Designing a minibinder for a Fusobacterium glycosyltransferase

The target is a family 4 glycosyltransferase from Fusobacterium, possibly a single domain of the full protein.

Target sequence: MDNLVCSKKRHKEIRLIYVGSIDKNKNIITTILACKKLLLKGYKVQFTIIGNIKIKINELNENFIKYIPYSPKEEIRKYFIESDIFVMPSRYETFGLVYAEALSQGLPVIYTRGQGFDGQIPDGEVGYSVEYNDVNEIVEKIILIYNNYDSYSSKIKNYIDKFNWENIADDYKMIYDSIMVKKWKIKF

Starting binder, 91 residues: SKRNKSGMSPEEIAETEAEEEQERKDDKEYLADLIITLILLFILLAETIAEIASGKASKKKQERLKRIAALIIALIFSVIRMIGQTIKKLQ

In silico complex, binder last:
Amino acid sequence: MDNLVCSKKRHKEIRLIYVGSIDKNKNIITTILACKKLLLKGYKVQFTIIGNIKIKINELNENFIKYIPYSPKEEIRKYFIESDIFVMPSRYETFGLVYAEALSQGLPVIYTRGQGFDGQIPDGEVGYSVEYNDVNEIVEKIILIYNNYDSYSSKIKNYIDKFNWENIADDYKMIYDSIMVKKWKIKF
Amino acid sequence: SKRNKSGMSPEEIAETEAEEEQERKDDKEYLADLIITLILLFILLAETIAEIASGKASKKKQERLKRIAALIIALIFSVIRMIGQTIKKLQ
Repeated sequence: MDNLVCSKKRHKEIRLIYVGSIDKNKNIITTILACKKLLLKGYKVQFTIIGNIKIKINELNENFIKYIPYSPKEEIRKYFIESDIFVMPSRYETFGLVYAEALSQGLPVIYTRGQGFDGQIPDGEVGYSVEYNDVNEIVEKIILIYNNYDSYSSKIKNYIDKFNWENIADDYKMIYDSIMVKKWKIKF
Repeated sequence: SKRNKSGMSPEEIAETEAEEEQERKDDKEYLADLIITLILLFILLAETIAEIASGKASKKKQERLKRIAALIIALIFSVIRMIGQTIKKLQ
């Protein structure tokens, strides 16, 4: 990650992104409902969803959704560059590795309150915590980030530059892998 | 969470109740996994401290210790929040 993105600028439409497996826990339907509310408020919205579907979601047919079932790692980086905000209001998220990854690409994050990522960086610095099923709170935080985008983009770049964010993301992954190995040993 | 069932057909009520039951099972499974993860994080913390005390740890591993501690604190609050939510549902 030595070639981190410069301070991002927002697009004329709000471009949300999610990357990862699409199961019920990731709560994509709540994000889709937030997109619908943003459209009703007069915003232009695009929601890019990249990953393998593990549940039935008929809502992926919405015209504001760009669904990509598979993308190589280098292509995923291009989608991050084209996007404004990473949104994942998971019901449960013990570690939140994907939030750290999105931040390393310069994206503000909307993350679930009271989960493993919450408290790693003060709320409001690089994004916002939300209640996982609160469509209105998600809409409010998207609008707040979008309207003040340069401020969040600058703060994220400062975190990346000052704290050597690649090392922080590597530490998260190392800890996660260590715990997964220990869990595997318990089962076997 | 519970949904308003007023005005629903019997089939809609049954589907909603099945979804609520599945959510309770998922919450129990997540809480159990969270507690196990917390115990394993404490073990990982102790191992990391022992490495630092032995003089074998790099500066990078000392920074990793700070991340382990922060995760433990965050997950303790997650446990407290989930217990509080469970108590509210019983009222």

The site on the target combines a helical surface, where hydrophobic Y172, I175 and I179 lie among charged D171, K182 and K183, with loops spanning R91 to F95 and G114 to Q120. Two binder helices lie across it. All structures and binding outcomes here come from computational prediction, and none has been measured. Each candidate is compared with the baseline, the best design up to that point.

1. Is K60R, in helix 2, tolerated without loss of affinity? Prediction: Yes, and computed affinity even improves. The binder's lysine only grazes target N167 and D171. Arginine rests against N167, hydrogen bonds to its side chain and backbone, and forms a salt bridge with D171, so its broad, charged tip seems to suit this polar patch. Binder Y30 also gains a hydrogen bond to target T94. This candidate becomes the baseline.

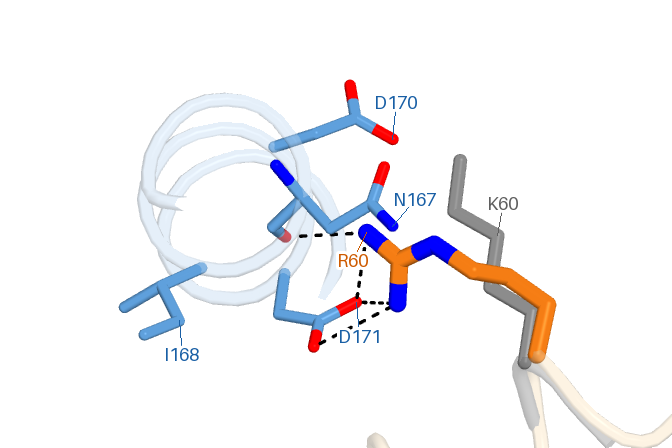
K60R beside target N167 and D171, with the old side chain gray, the new one orange and target residues blue. Here and below, any dashes link polar atoms that lie close in one sampled model; the discussion ignores those that don't recur across predictions.

2. Does pairing E23Y with I36R, both in helix 1, favour or disfavour binding? Prediction: It disfavours binding, and the baseline stays. Binder E23 forms a salt bridge with target R91, while I36 has no lasting partner. The candidate cannot be placed reliably on the target, so its contacts are unknown. Losing the charge pair may matter, but neither replacement can be blamed alone.

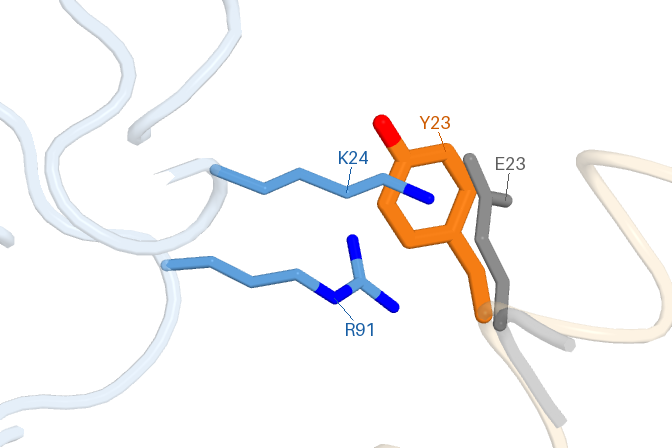
E23Y with target K24 and R91.

3. Does the I36E variant hold on to the target more tightly? Prediction: Seemingly not; its modelled grip stays similar. Unlike isoleucine, glutamate at this helix 1 position lies against target K183. The opposite charges form no salt bridge, which may be why the contact adds little. The replacement is not kept.

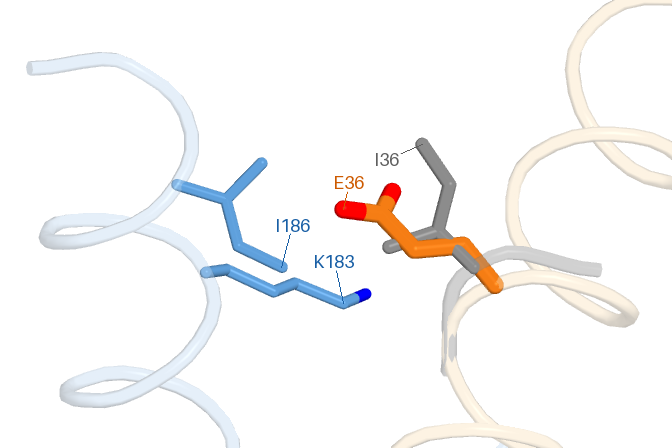
I36E near target K183 and I186.

4. Would A70S with A74E, both in helix 2, tighten or loosen the grip? Prediction: Neither, likely. Serine turns a faint contact with target Q120 into a hydrogen bond, and glutamate leans on target G119 where alanine meets G116. Meanwhile, binder Y30 loses its hydrogen bond to target T94. Gains and losses may cancel, and the baseline stands.

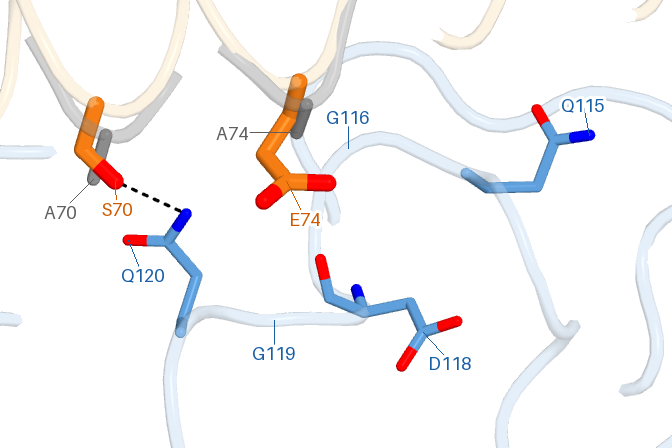
A70S and A74E by target G116, G119 and Q120.

5. How would R60K with L71I, both in helix 2, change engagement with the target? Prediction: Computed engagement strengthens greatly. Binder position 60 gives up its bonds to target N167 and D171. Leucine 71 touches target F95, Q120 and I175, whereas isoleucine sits against D171, Y172 and I175. Binder R67 gains a salt bridge with target D171 and binder L44 reaches target I179, while binder R64 loses its packing.

Because R60K restores the original lysine, this candidate differs from the start only by L71I, which therefore accounts for the gain over that design. Isoleucine branches closer to the backbone and plausibly fits the target helix better. Both replacements carry into the new baseline.

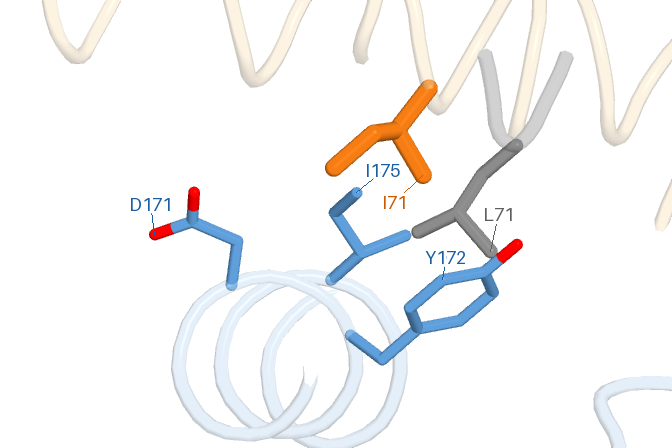
L71I against target D171, Y172 and I175, with the old binder laid onto the new pose.

6. Should Y30F, in helix 1, be avoided? Prediction: Yes, expected binding drops sharply. The binder's tyrosine rests on target Y92 and hydrogen bonds to T94 and Q115. Phenylalanine touches target Y92, E93 and T94 but has no hydroxyl to make either bond. Ring contact alone apparently cannot anchor these loops, and the baseline keeps tyrosine.

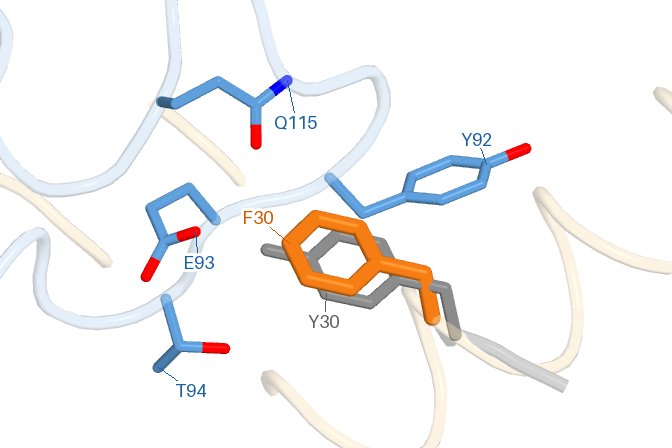
Y30F among target Y92, E93, T94 and Q115.

7. Is E21A, in helix 1, tolerated without loss of affinity? Prediction: Yes, with computed affinity about unchanged. Neither glutamate nor alanine makes lasting contact with the target, so this charge appears dispensable for the interface. The baseline remains as it is.

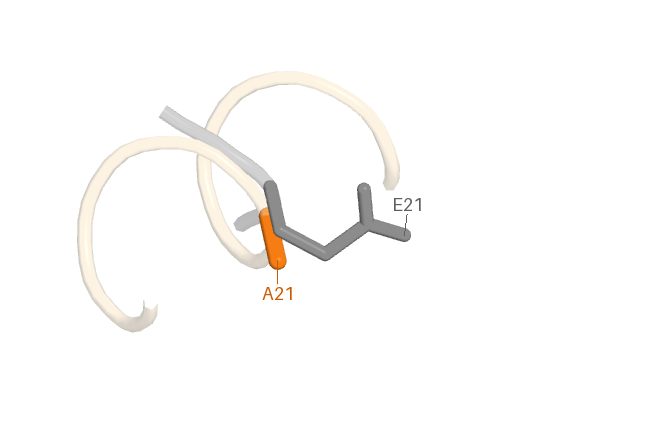
E21A, with no target residue close enough to draw.

8. Does V79F, in helix 2, favour or disfavour binding? Prediction: It strongly disfavours binding. Valine only brushes target T94, and phenylalanine finds no stable partner. The binder shifts, losing the contact of its E23 with target R91, that of its D26 with target Y92, and a backbone hydrogen bond from its D27 to Y92. The bulky ring may be incompatible with the earlier seating. Valine stays.

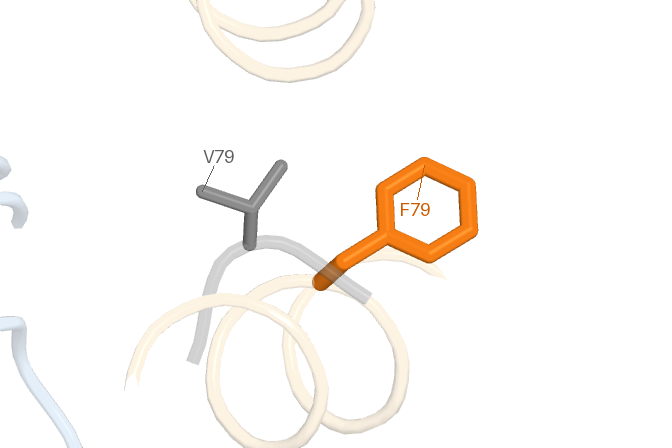
V79F, with the old binder laid onto the new pose and no target residue near enough to draw.

9. Does the S6K variant hold on to the target more tightly? Prediction: Seemingly not; its modelled grip is much the same. Position 6 lies in a binder loop, where neither serine nor lysine engages the target steadily. The added charge presumably has nothing to pair with, and it is not carried forward.

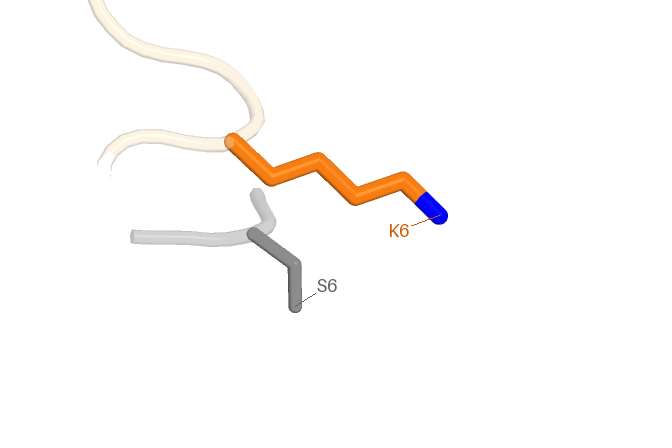
S6K, with no target residue within drawing range.

10. Would R64G, in helix 2, tighten or loosen the grip? Prediction: Probably neither. Glycine removes the arginine's salt bridge with target D171. Binder R67 also pairs with that aspartate, which may make the bridge from position 64 redundant. The baseline retains arginine.

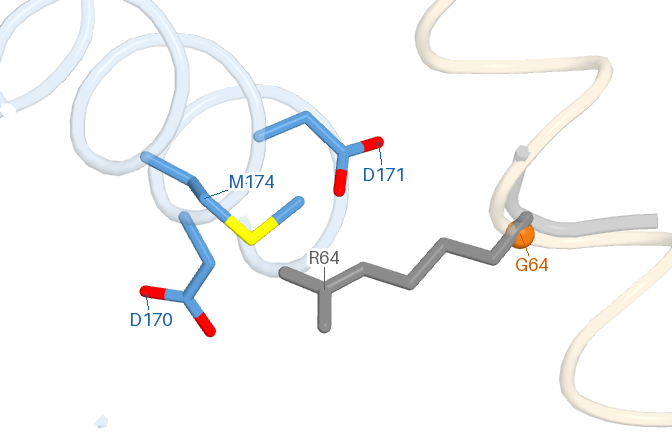
R64G near target D170, D171 and M174.

11. How would I39P, in helix 1, change engagement with the target? Prediction: It strengthens modelled engagement. Neither residue keeps a contact with the target. Elsewhere, binder R81 settles against target G114, while binder E23, D26 and I71 lose contacts with target R91, Y92 and D171, respectively. Proline often bends a helix and might adjust the fit indirectly, but the contacts do not explain the gain. This candidate becomes the baseline.

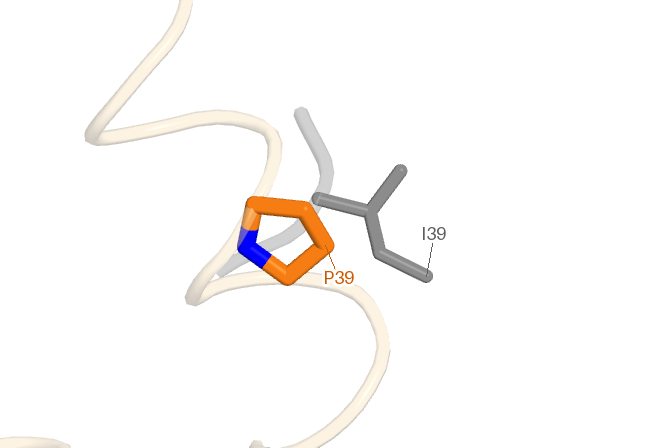
I39P, with no target residue close enough to show.

12. Should the combination of L40H in helix 1 and K89R in helix 2 be avoided? Prediction: Yes, expected binding drops. Leucine nestles among target I179, K182, K183 and I186. Histidine misses K183, and binder L44 loses touch with target K182. At binder position 89, arginine leaves a positive charge near target R91, just as lysine does. A polar ring may suit the leucine's niche poorly, though the two effects cannot be separated. Neither replacement is kept.

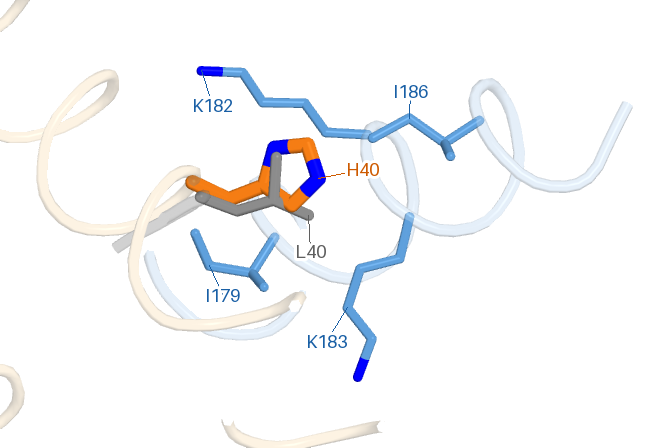
L40H among target I179, K182, K183 and I186.

13. Are L40F in helix 1 and R81K in helix 2 tolerated together without loss of affinity? Prediction: No, computed affinity falls. Phenylalanine keeps the leucine's contacts with target K182, K183 and I186 but loses I179. Binder R81 touches target G114 and hydrogen bonds to the backbone of G114 and D118, while the shorter lysine holds neither. Either loss could contribute, and the baseline stands.

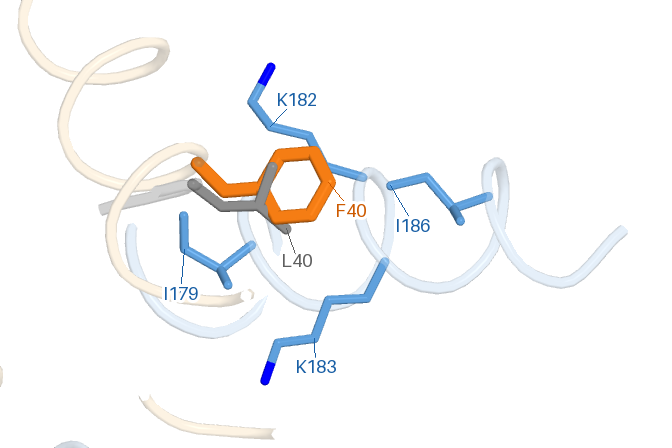
L40F, from the paired candidate, beside target I179, K182, K183 and I186.

14. Does L40F alone favour or disfavour binding? Prediction: It disfavours binding, even with binder R81 intact. Phenylalanine meets target I179, K182, K183 and I186 just as leucine does, and binder E23 regains contact with target R91, so the contacts do not explain the decline. A flat ring may fit here less well than a branched aliphatic chain, which would also agree with the histidine result. Leucine stays.

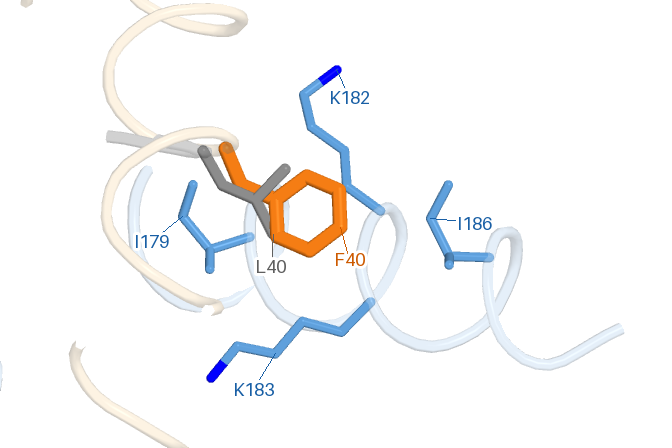
L40F alone, beside target I179, K182, K183 and I186.

15. With P39 now in the baseline, does the Y30F variant hold on more tightly? Prediction: Seemingly not; its modelled grip loosens greatly. Phenylalanine still rests on target Y92 but forfeits the hydrogen bonds to T94 and Q115. Binder I68 and I72 also lose contacts with the target helix. A large loss in both backgrounds supports a role for the hydroxyl, and tyrosine is retained.

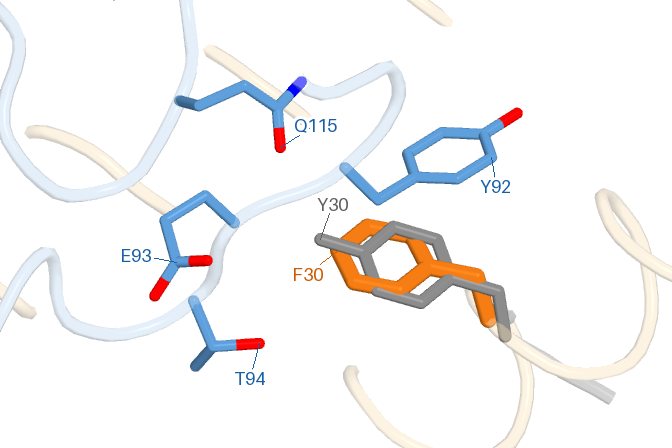
Y30F with target Y92, E93, T94 and Q115.

16. Would D27Y, in helix 1, tighten or loosen the grip? Prediction: Loosen it, by a wide margin. Aspartate forms a salt bridge with target R91 and a hydrogen bond to Y92, whereas tyrosine merely leans on Y92. Binder Y30 also loses its bond to target T94, and binder R67 its bridge to target D171. This loop seems to need a compact, negative partner, and the replacement is dropped.

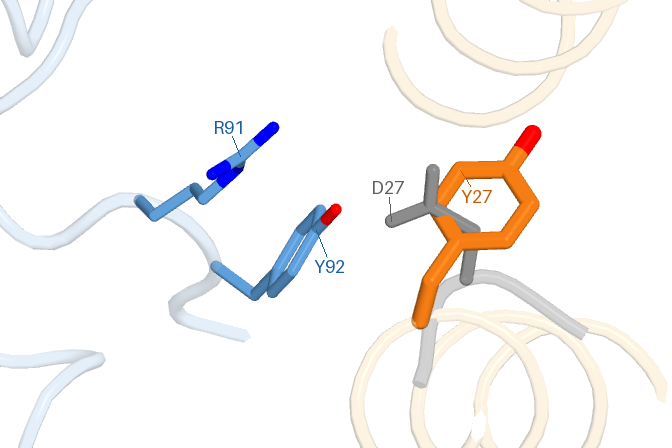
D27Y beside target R91 and Y92.

The best design overall is candidate 11, which differs from the start by I39P and L71I. It is predicted to bind far better than the starting binder, and its interface is modelled with confidence.

Final sequence: SKRNKSGMSPEEIAETEAEEEQERKDDKEYLADLIITLPLLFILLAETIAEIASGKASKKKQERLKRIAAIIIALIFSVIRMIGQTIKKLQ

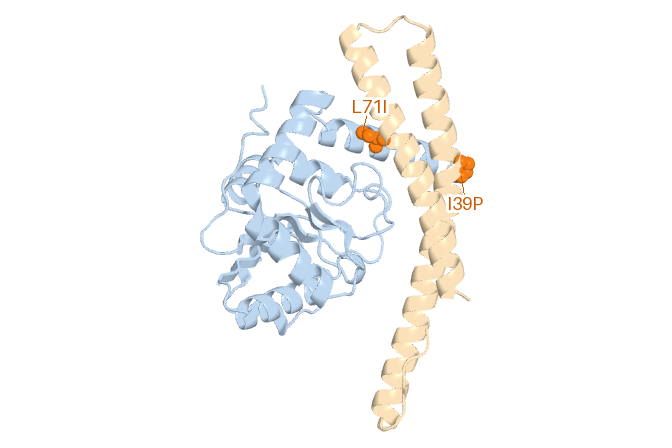
The final complex, with the target pale blue, the binder pale orange and the I39P and L71I side chains as orange spheres.

At the target's loops, the predictions favour specific polar partners on the binder: aspartate at 27 for target R91 and Y92, and tyrosine at 30 for target T94 and Q115. Arginine at 81 bonds to the target's G114 and D118 backbone, although its contribution is never isolated.

Along the target helix, they favour branched aliphatic side chains, especially isoleucine at binder position 71 against target Y172 and I175, and leucine at 40 by target I179 and I186. Binder L41, L44, I68 and I72 extend this hydrophobic surface. Salt bridges border it, joining binder D33, E47 and R67 to target K183, K182 and D171, respectively. Proline at 39 is favoured in this binder for reasons that remain unclear.

The predictions argue against phenylalanine at binder positions 40 and 79, removing the hydroxyl at 30, and trading the acid at 27 for tyrosine. The replacements tried at 6, 21 and 64 make little difference to predicted binding.